User: The target is holo-[acyl-carrier-protein] synthase from Gammaproteobacteria: MAIVGLGTDIVEIERISAHVARSGDKLAKRVLTEAEFEIYQQHSQPSRYLAKRFAAKEAAAKALGTGIGRGVSFQHIHIGNTPDGAPTIDFTEGAQQRLTLLNGVVGHISIADEKSYAIATVILESR

The starting design is a 75-residue minibinder: QEFLANLSEEEKQRAIQKAKDLMEEMEELGDDDDDDDEDDLYIFLFLLRRWFRDNGYSEEQFQWIYNYLFLGDNQ

Predicted structure:
């Protein structure tokens, strides 16, 4: 068992809100999967939800060693919750392929926010 | 442009490749009937600037790379 990746990202929520105000749902559609976007549209604080997912997926891509691009898309990174509300992370397609190249089998994620900021940390673990 | 030529060739190529990688990702995610090219550009620049900042590039260096990729081709 070993850590094969670690990434963190922090984003100012107001910067996300500015994109929503300027461009509507365009940023959300590029960042969020279809399932996440449906939650976003019904969320009481949509910009905060988007900021958390943005930070989470940026952190995940950093943990994979590529950042977004080079075959790793926002759409390949799926952020969900356990029944108890704890965040989860799962990978598909190019992100899963990258995880496999690192000998990774599972991701762990923590997400926090404050008044002005969202932060996420991702750890990738081998078997 | 000569002022900004203090970037090493390796640094220039890394930044150019990142911009190309990100453009490819943005095109893959786009709809067939794009709504507004200015909004797509705004989002692209948001993502690209974050990468530049995370990797220690200045705003002037960002502007030079942007001009090289998108404006210099019309020279």
């Amino acid at each position: 068992m070993a850590i094969v990746g670690l990434g963190t990202d922090i984003v100012e929520i107001e910067r996300i809100s500015a994109h929503v105000a300027r461009s509507g749902d365009k940023l959300a559609k590029r960042v969020l999967t279809e399932a996440e976007f449906e939650i976003y549209q019904q969320h009481s604080q949509p910009s905060r939800y988007l900021a958390k997912r943005f930070a989470a997926k940026e952190a995940a891509a950093k943990a994979l060693g590529t950042g977004i691009g080079r075959g790793v898309s926002f759409q390949h990174i799926h952020i969900g919750n356990t029944p108890d509300g704890a965040p989860t992370i799962d990978f598909t397609e190019g992100a899963q392929q990258r995880l496999t190249l690192l000998n990774g089998v599972v991701g762990h994620i923590s997400i926090a926010d404050e008044k002005s900021y969202a932060i996420a940390t991702v750890i990738l673990e081998s078997r | 442009q000569e002022f900004l030529a203090n970037l090493s060739e390796e640094e220039k190529q890394r930044a150019i490749q990142k911009a190309k990688d990100l453009m490819e990702e943005m095109e893959e995610l786009g709809d067939d009937d794009d709504d507004d090219d200015e909004d797509d550009l705004y989002i692209f620049l948001f993502l690209l600037r974050r990468w530049f900042r995370d990797n220690g590039y200045s705003e002037e260096q960002f502007q030079w790379i942007y001009n090289y990729l998108f404006l210099g081709d019309n020279q």

Where does it sit?

Advisor: The binder's second helix lies against target Ile16, His19, Leu27, Phe54 and Phe74. Its first helix meets the target loop around Ile68, and the acidic stretch joining these helices lies near target Lys26 and Arg30. All structures and binding outcomes here are computed, not measured. Each trial edits the template, meaning the best design so far.

User: What does glutamate in place of Asp40 do to affinity?

Advisor: Nothing meaningful; predicted affinity holds steady, and the template stays. Aspartate forms salt bridges with target Lys26 and Arg30. Glutamate keeps only Arg30, but binder Asp39 picks up Lys26, perhaps compensating.

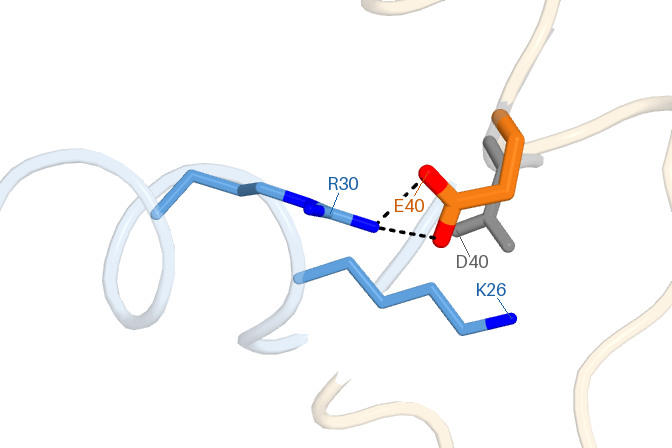
Glutamate (orange) in place of Asp40 (gray), with target Lys26 and Arg30 (blue). Each close-up shows one of several predicted models, with close polar atoms joined by dashes; the description keeps to bonds found in a majority of the models.

User: What verdict would you give isoleucine in place of Leu47?

Advisor: Favourable; predicted binding goes up, and this becomes the template. Both side chains rest against target Phe54 and Phe74, so the contacts don't explain the gain. Isoleucine's branching may fit that aromatic surface better.

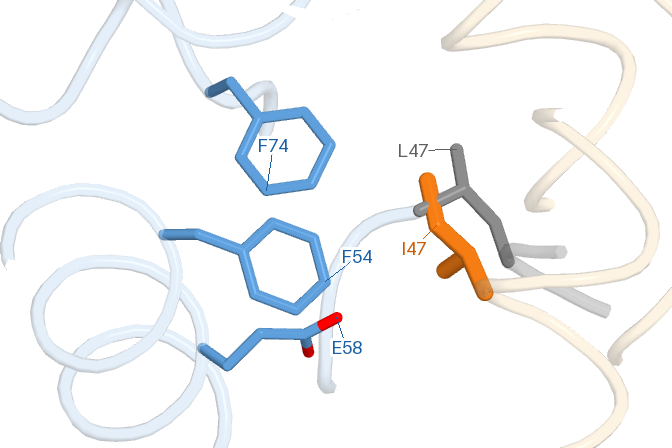
Isoleucine in place of Leu47, with target Phe54, Glu58 and Phe74.

User: Does aspartate in place of Gly30 improve binding?

Advisor: No, predicted binding stays about the same, so glycine remains. Either loop residue only grazes target Arg30, and the added charge forms no salt bridge.

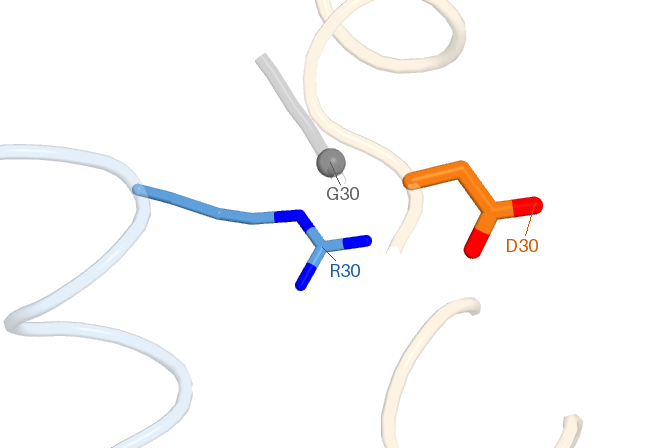
Aspartate in place of Gly30, with target Arg30.

User: What does glutamate in place of Tyr42 do to affinity?

Advisor: It lowers predicted affinity, so tyrosine stays. The ring lies against target His19 and Arg22. Glutamate still touches His19 and forms a salt bridge with Arg22, but binder Asp39 loses its own bridge to that arginine. The edit may sacrifice aromatic packing just to relocate a charge pair.

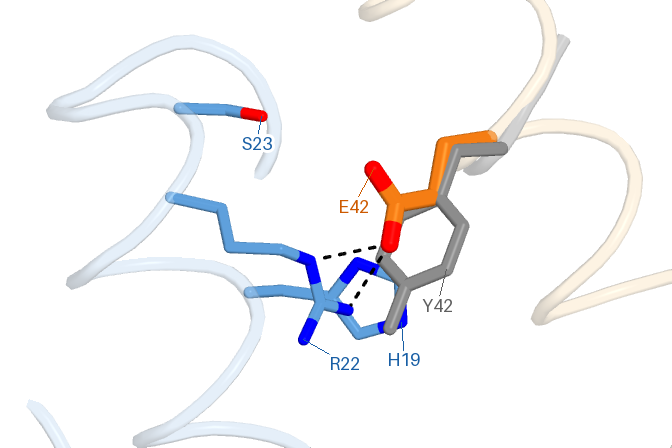
Glutamate in place of Tyr42, with target His19, Arg22 and Ser23.

User: Your verdict on asparagine in place of Asp36?

Advisor: Neutral; modelled binding is flat, and the edit is dropped. Both residues make a backbone hydrogen bond with target Lys26, which needs no side-chain charge.

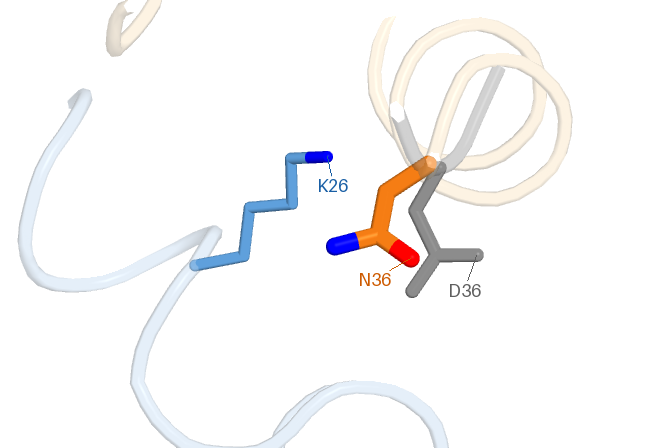
Asparagine in place of Asp36, with target Lys26.

User: Does leucine in place of Phe46 improve binding?

Advisor: No, predicted binding is far worse, so phenylalanine stays. Its ring nestles among target Arg15, Ile16, His19 and Phe54. The leucine variant cannot be placed reliably, so its contacts are unknown; the smaller side chain probably underfills that space.

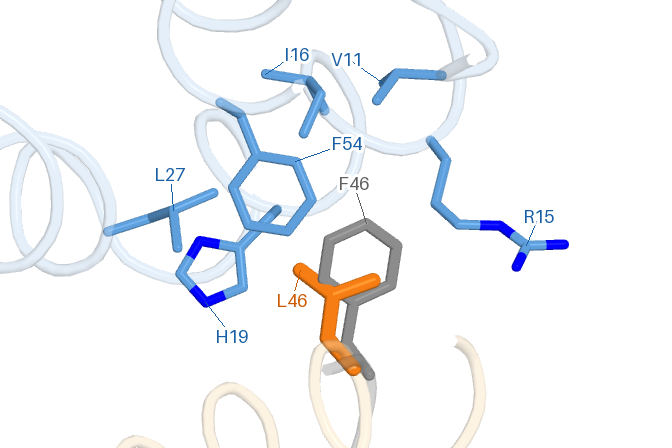
Leucine in place of Phe46, with target Arg15, Ile16, His19 and Phe54.

User: What does asparagine in place of Asp34 do to affinity?

Advisor: Computed affinity holds steady, and so does the template. Neither loop residue keeps a lasting contact with the target.

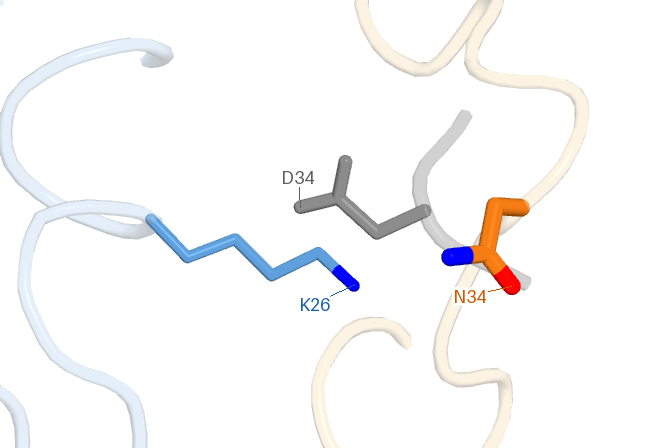
Asparagine in place of Asp34, with target Lys26.

User: How would you judge asparagine in place of Asp40?

Advisor: Neutral; predicted binding is flat, and aspartate stays. Salt bridges to target Lys26 and Arg30 give way to a hydrogen bond with Arg30, while binder Asp36 trades its backbone hydrogen bond with Lys26 for a salt bridge. The charge at position 40 looks dispensable.

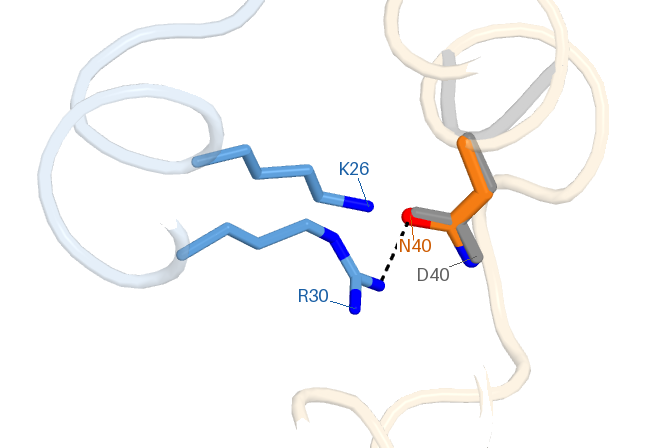
Asparagine in place of Asp40, with target Lys26 and Arg30.

User: Does serine in place of Arg50 make it bind better?

Advisor: No, it is predicted to bind worse and is discarded. Arginine forms a salt bridge with target Asp9, hydrogen-bonds to the Ile10 backbone and leans on Val11 and Phe54. The serine variant has no dependable placement; serine is probably too short to reach those partners.

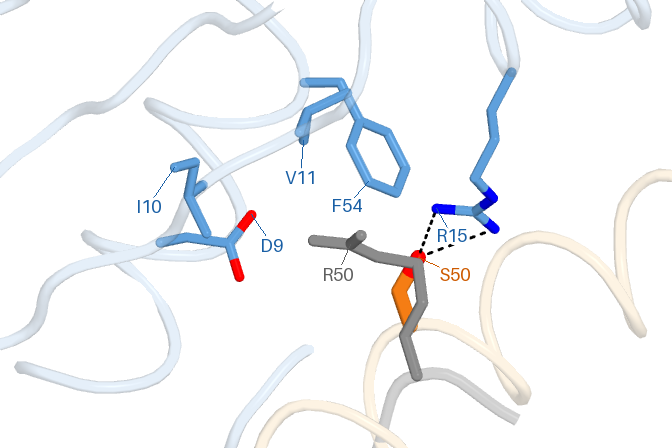
Serine in place of Arg50, with target Asp9, Ile10, Val11 and Phe54.

User: What do phenylalanine in place of Leu22 and leucine in place of Phe46 do together?

Advisor: They lower predicted affinity sharply, and neither is kept. In the template, Leu22 touches target Ile68 and Phe46 sits by target Ile16 and Phe54; the variant's position is uncertain. Leucine at 46 was very costly alone, so the effect at 22 cannot be separated.

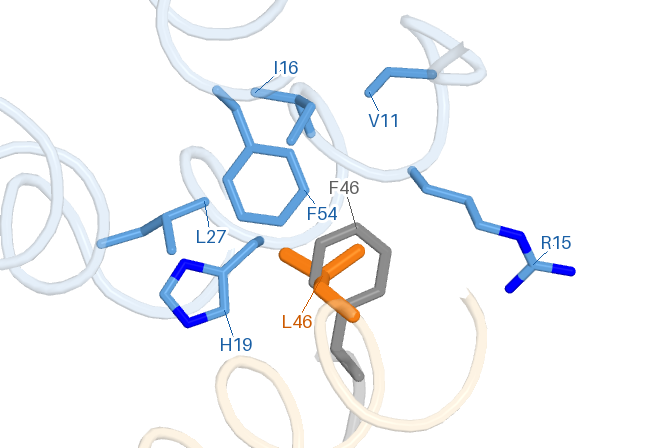
Leucine in place of Phe46, with target Ile16, His19, Leu27 and Phe54.

User: What verdict would you give histidine in place of Arg50?

Advisor: Favourable; predicted binding rises, giving a new template. Histidine replaces the salt bridge to target Asp9 with a hydrogen bond, loses the Ile10 bond, and fits against Asp9, Val11, Phe54 and Glu58. A compact polar ring may suit this partly greasy, partly acidic spot, supplying bulk that serine lacks.

Elsewhere, binder Phe46 gains target Leu27, and binder Ile43 gains target Arg30. Binder Asp39 leaves target Arg22 and Ser23 for a salt bridge with Lys26, which loses its backbone bond with binder Asp36.

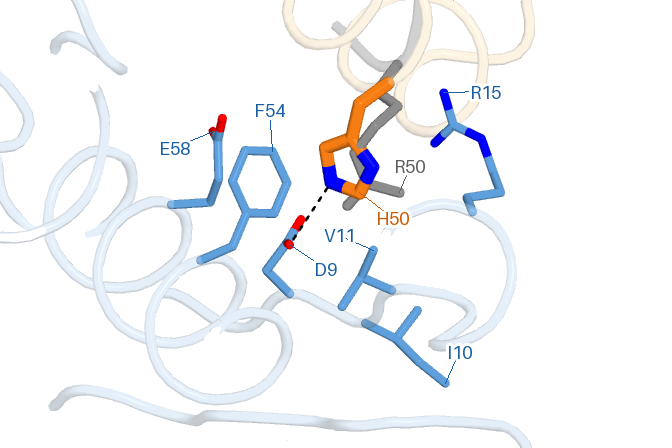
Histidine in place of Arg50, with target Asp9, Val11, Phe54 and Glu58.

User: Does binding improve with aspartate in place of Leu29, glutamate in place of Asp35 and threonine in place of Ile43?

Advisor: Yes, predicted binding goes up, and all three enter the template. Position 29 exchanges packing against target Arg30 for a hydrogen bond to Ser73. Position 35, previously free, brushes target Lys26. Threonine keeps isoleucine's contacts with target Leu27 and Arg30, loses Lys26, and hydrogen-bonds to His19. Binder Asp39 now bonds to target Ser23, while binder Asp40 takes over its Lys26 salt bridge. The added hydrogen bonds may help, but no edit can be credited alone.

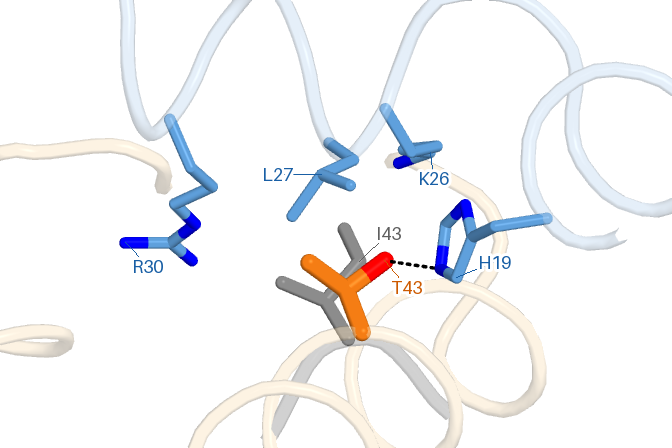
Threonine in place of Ile43, with target His19, Lys26, Leu27 and Arg30.

User: What happens to affinity with phenylalanine in place of Glu25, serine in place of Glu38 and glutamate in place of Asp39?

Advisor: Predicted affinity falls, so the template stands. Binder Glu25 lies along target Gly69, Gly71, Val72 and Ser73, hydrogen-bonding to the Gly71 backbone. Phenylalanine loses that bond and meets target Ile68, Ser73 and Phe74. Position 38 stays out of contact, and position 39 keeps its hydrogen bond to target Ser23 but packs less. The lost backbone bond is a plausible cause, though not isolated.

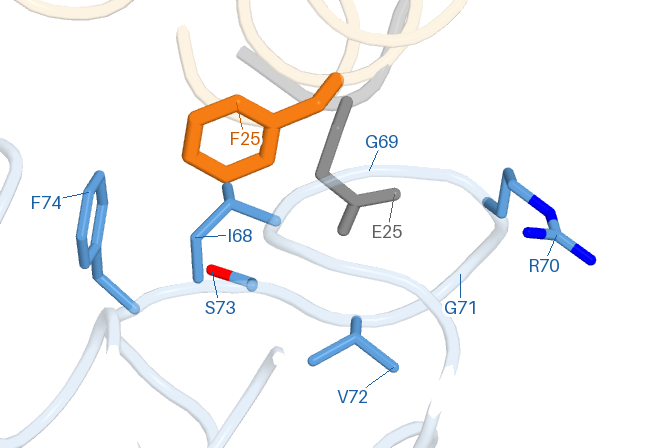
Phenylalanine in place of Glu25, with target Ile68 through Phe74.

User: Your verdict on valine in place of Asp31, glutamate in place of Tyr42 and methionine in place of Asp54?

Advisor: Neutral; computed binding is flat, and none is kept. Valine reaches target Arg30 and Gln75, where aspartate had no stable contact. Glutamate swaps ring packing for a salt bridge with target Arg22 and a backbone hydrogen bond with His19. Methionine touches target Ile10, removing both a like-charge approach to Asp9 and a salt bridge with Lys62. Binder Asp29 and Asp39 lose their hydrogen bonds. Since glutamate at 42 hurt alone, gains and losses may cancel.

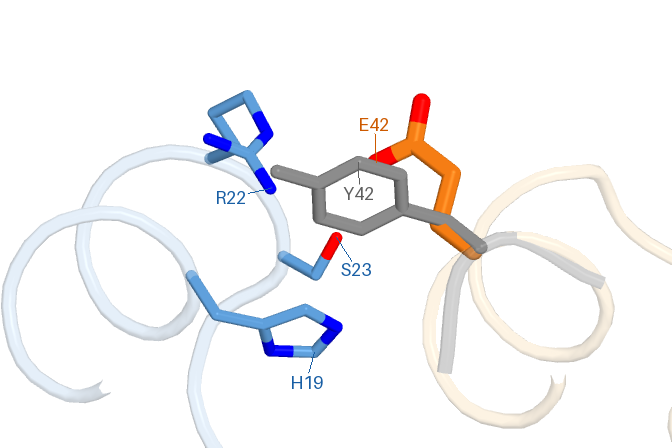
Glutamate in place of Tyr42, with target His19, Arg22 and Ser23.

User: Is binding better with glutamate in place of Asp21, isoleucine in place of Asp31 and aspartate in place of Glu35?

Advisor: No, predicted binding is about the same, and the template stays. Either acid at 21 rests against target Arg70, and position 35 loses its faint touch on target Lys26. Isoleucine adds packing against target Lys29, Arg30 and Gln75, without evident net benefit.

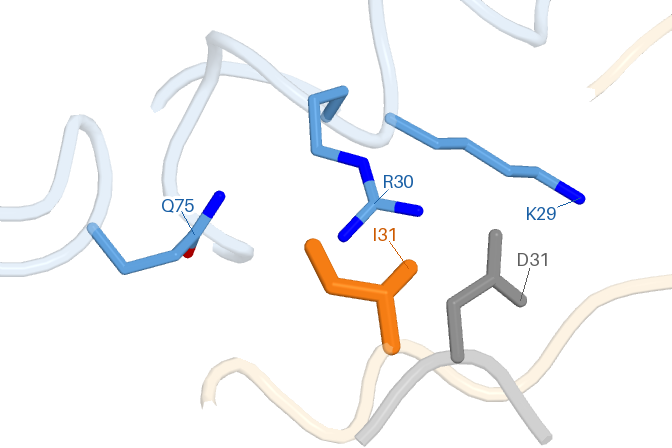
Isoleucine in place of Asp31, with target Lys29, Arg30 and Gln75.

User: What does asparagine in place of Asp21 do to affinity?

Advisor: Nothing meaningful in the prediction, so aspartate remains. Both lie against target Arg70, suggesting this contact needs no negative charge.

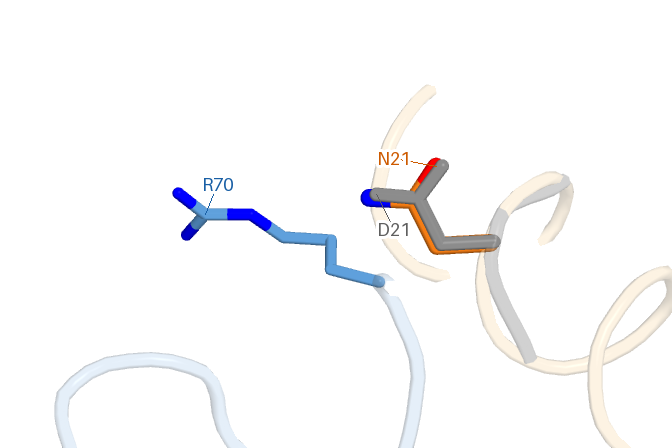
Asparagine in place of Asp21, with target Arg70.

User: How would you judge aspartate in place of Glu27?

Advisor: Neutral; modelled binding is flat, and glutamate stays. This first-helix position has no consistent target partner with either acid.

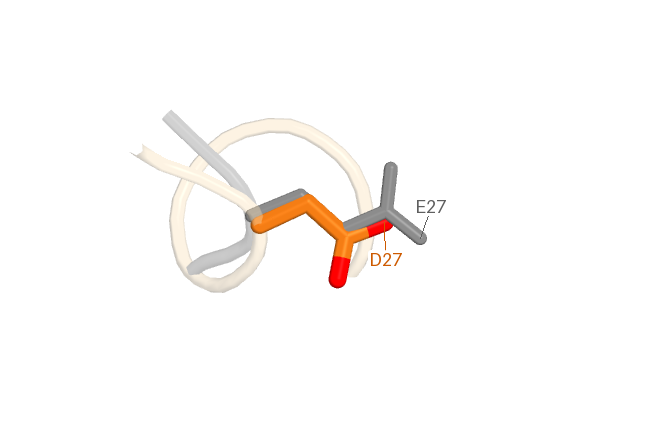
Aspartate in place of Glu27, with no target residue near enough to draw.

User: Do phenylalanine in place of Asp40 and leucine in place of Asn67 improve binding?

Advisor: Yes, predicted binding goes up, and both are kept. Position 40 gives up a salt bridge with target Lys26 to lie against Arg30, whose flat charged group can suit an aromatic ring. Target Ser23 passes from binder Asp39 to binder Tyr42, and binder Thr43 loses packing against target His19. Position 67, in the third helix, has no stable target contact either way, but leucine could favour the helix, so either edit may contribute.

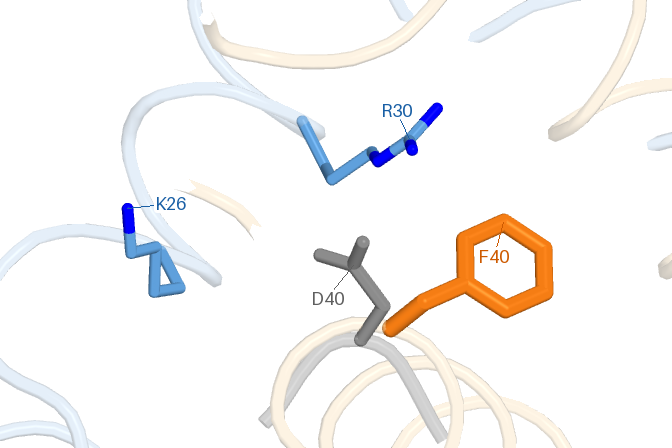
Phenylalanine in place of Asp40, with target Lys26 and Arg30.

User: Which design is best overall?

Advisor: The template that now stands: QEFLANLSEEEKQRAIQKAKDLMEEMEEDGDDDDEDDEDFLYTFLFILRHWFRDNGYSEEQFQWIYLYLFLGDNQ

It carries Asp29, Glu35, Phe40, Thr43, Ile47, His50 and Leu67. It is predicted to bind far better than the start, with a confidently modelled interface.

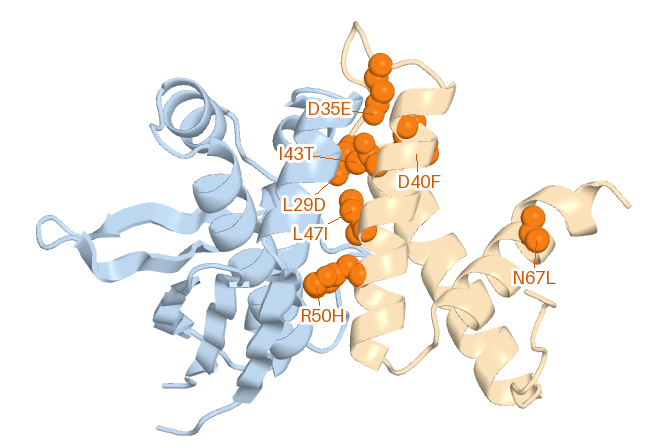
The final complex, with the target pale blue, the binder pale orange and side chains differing from the start as orange spheres.

User: What does this target want from a binder?

Advisor: The predictions favour an interface carried by the binder's second helix: phenylalanine at 46 among target Ile16, His19 and Phe54, isoleucine at 47 against target Leu27 and Phe74, histidine at 50 by target Asp9 and Glu58, and tyrosine at 42 against target His19 and Arg22.

With less certainty, because these edits came in groups, they favour hydrogen bonds from binder Glu25, Asp29 and Thr43 to target Gly71, Ser73 and His19 respectively, and an aromatic ring at 40 against target Arg30.

They argue against shrinking 46 to leucine or 50 to serine, against glutamate alone at 42, and tentatively against phenylalanine at 25. Although the target's rim is positively charged, adding or removing a single acid in the binder's nearby loop makes little predicted difference.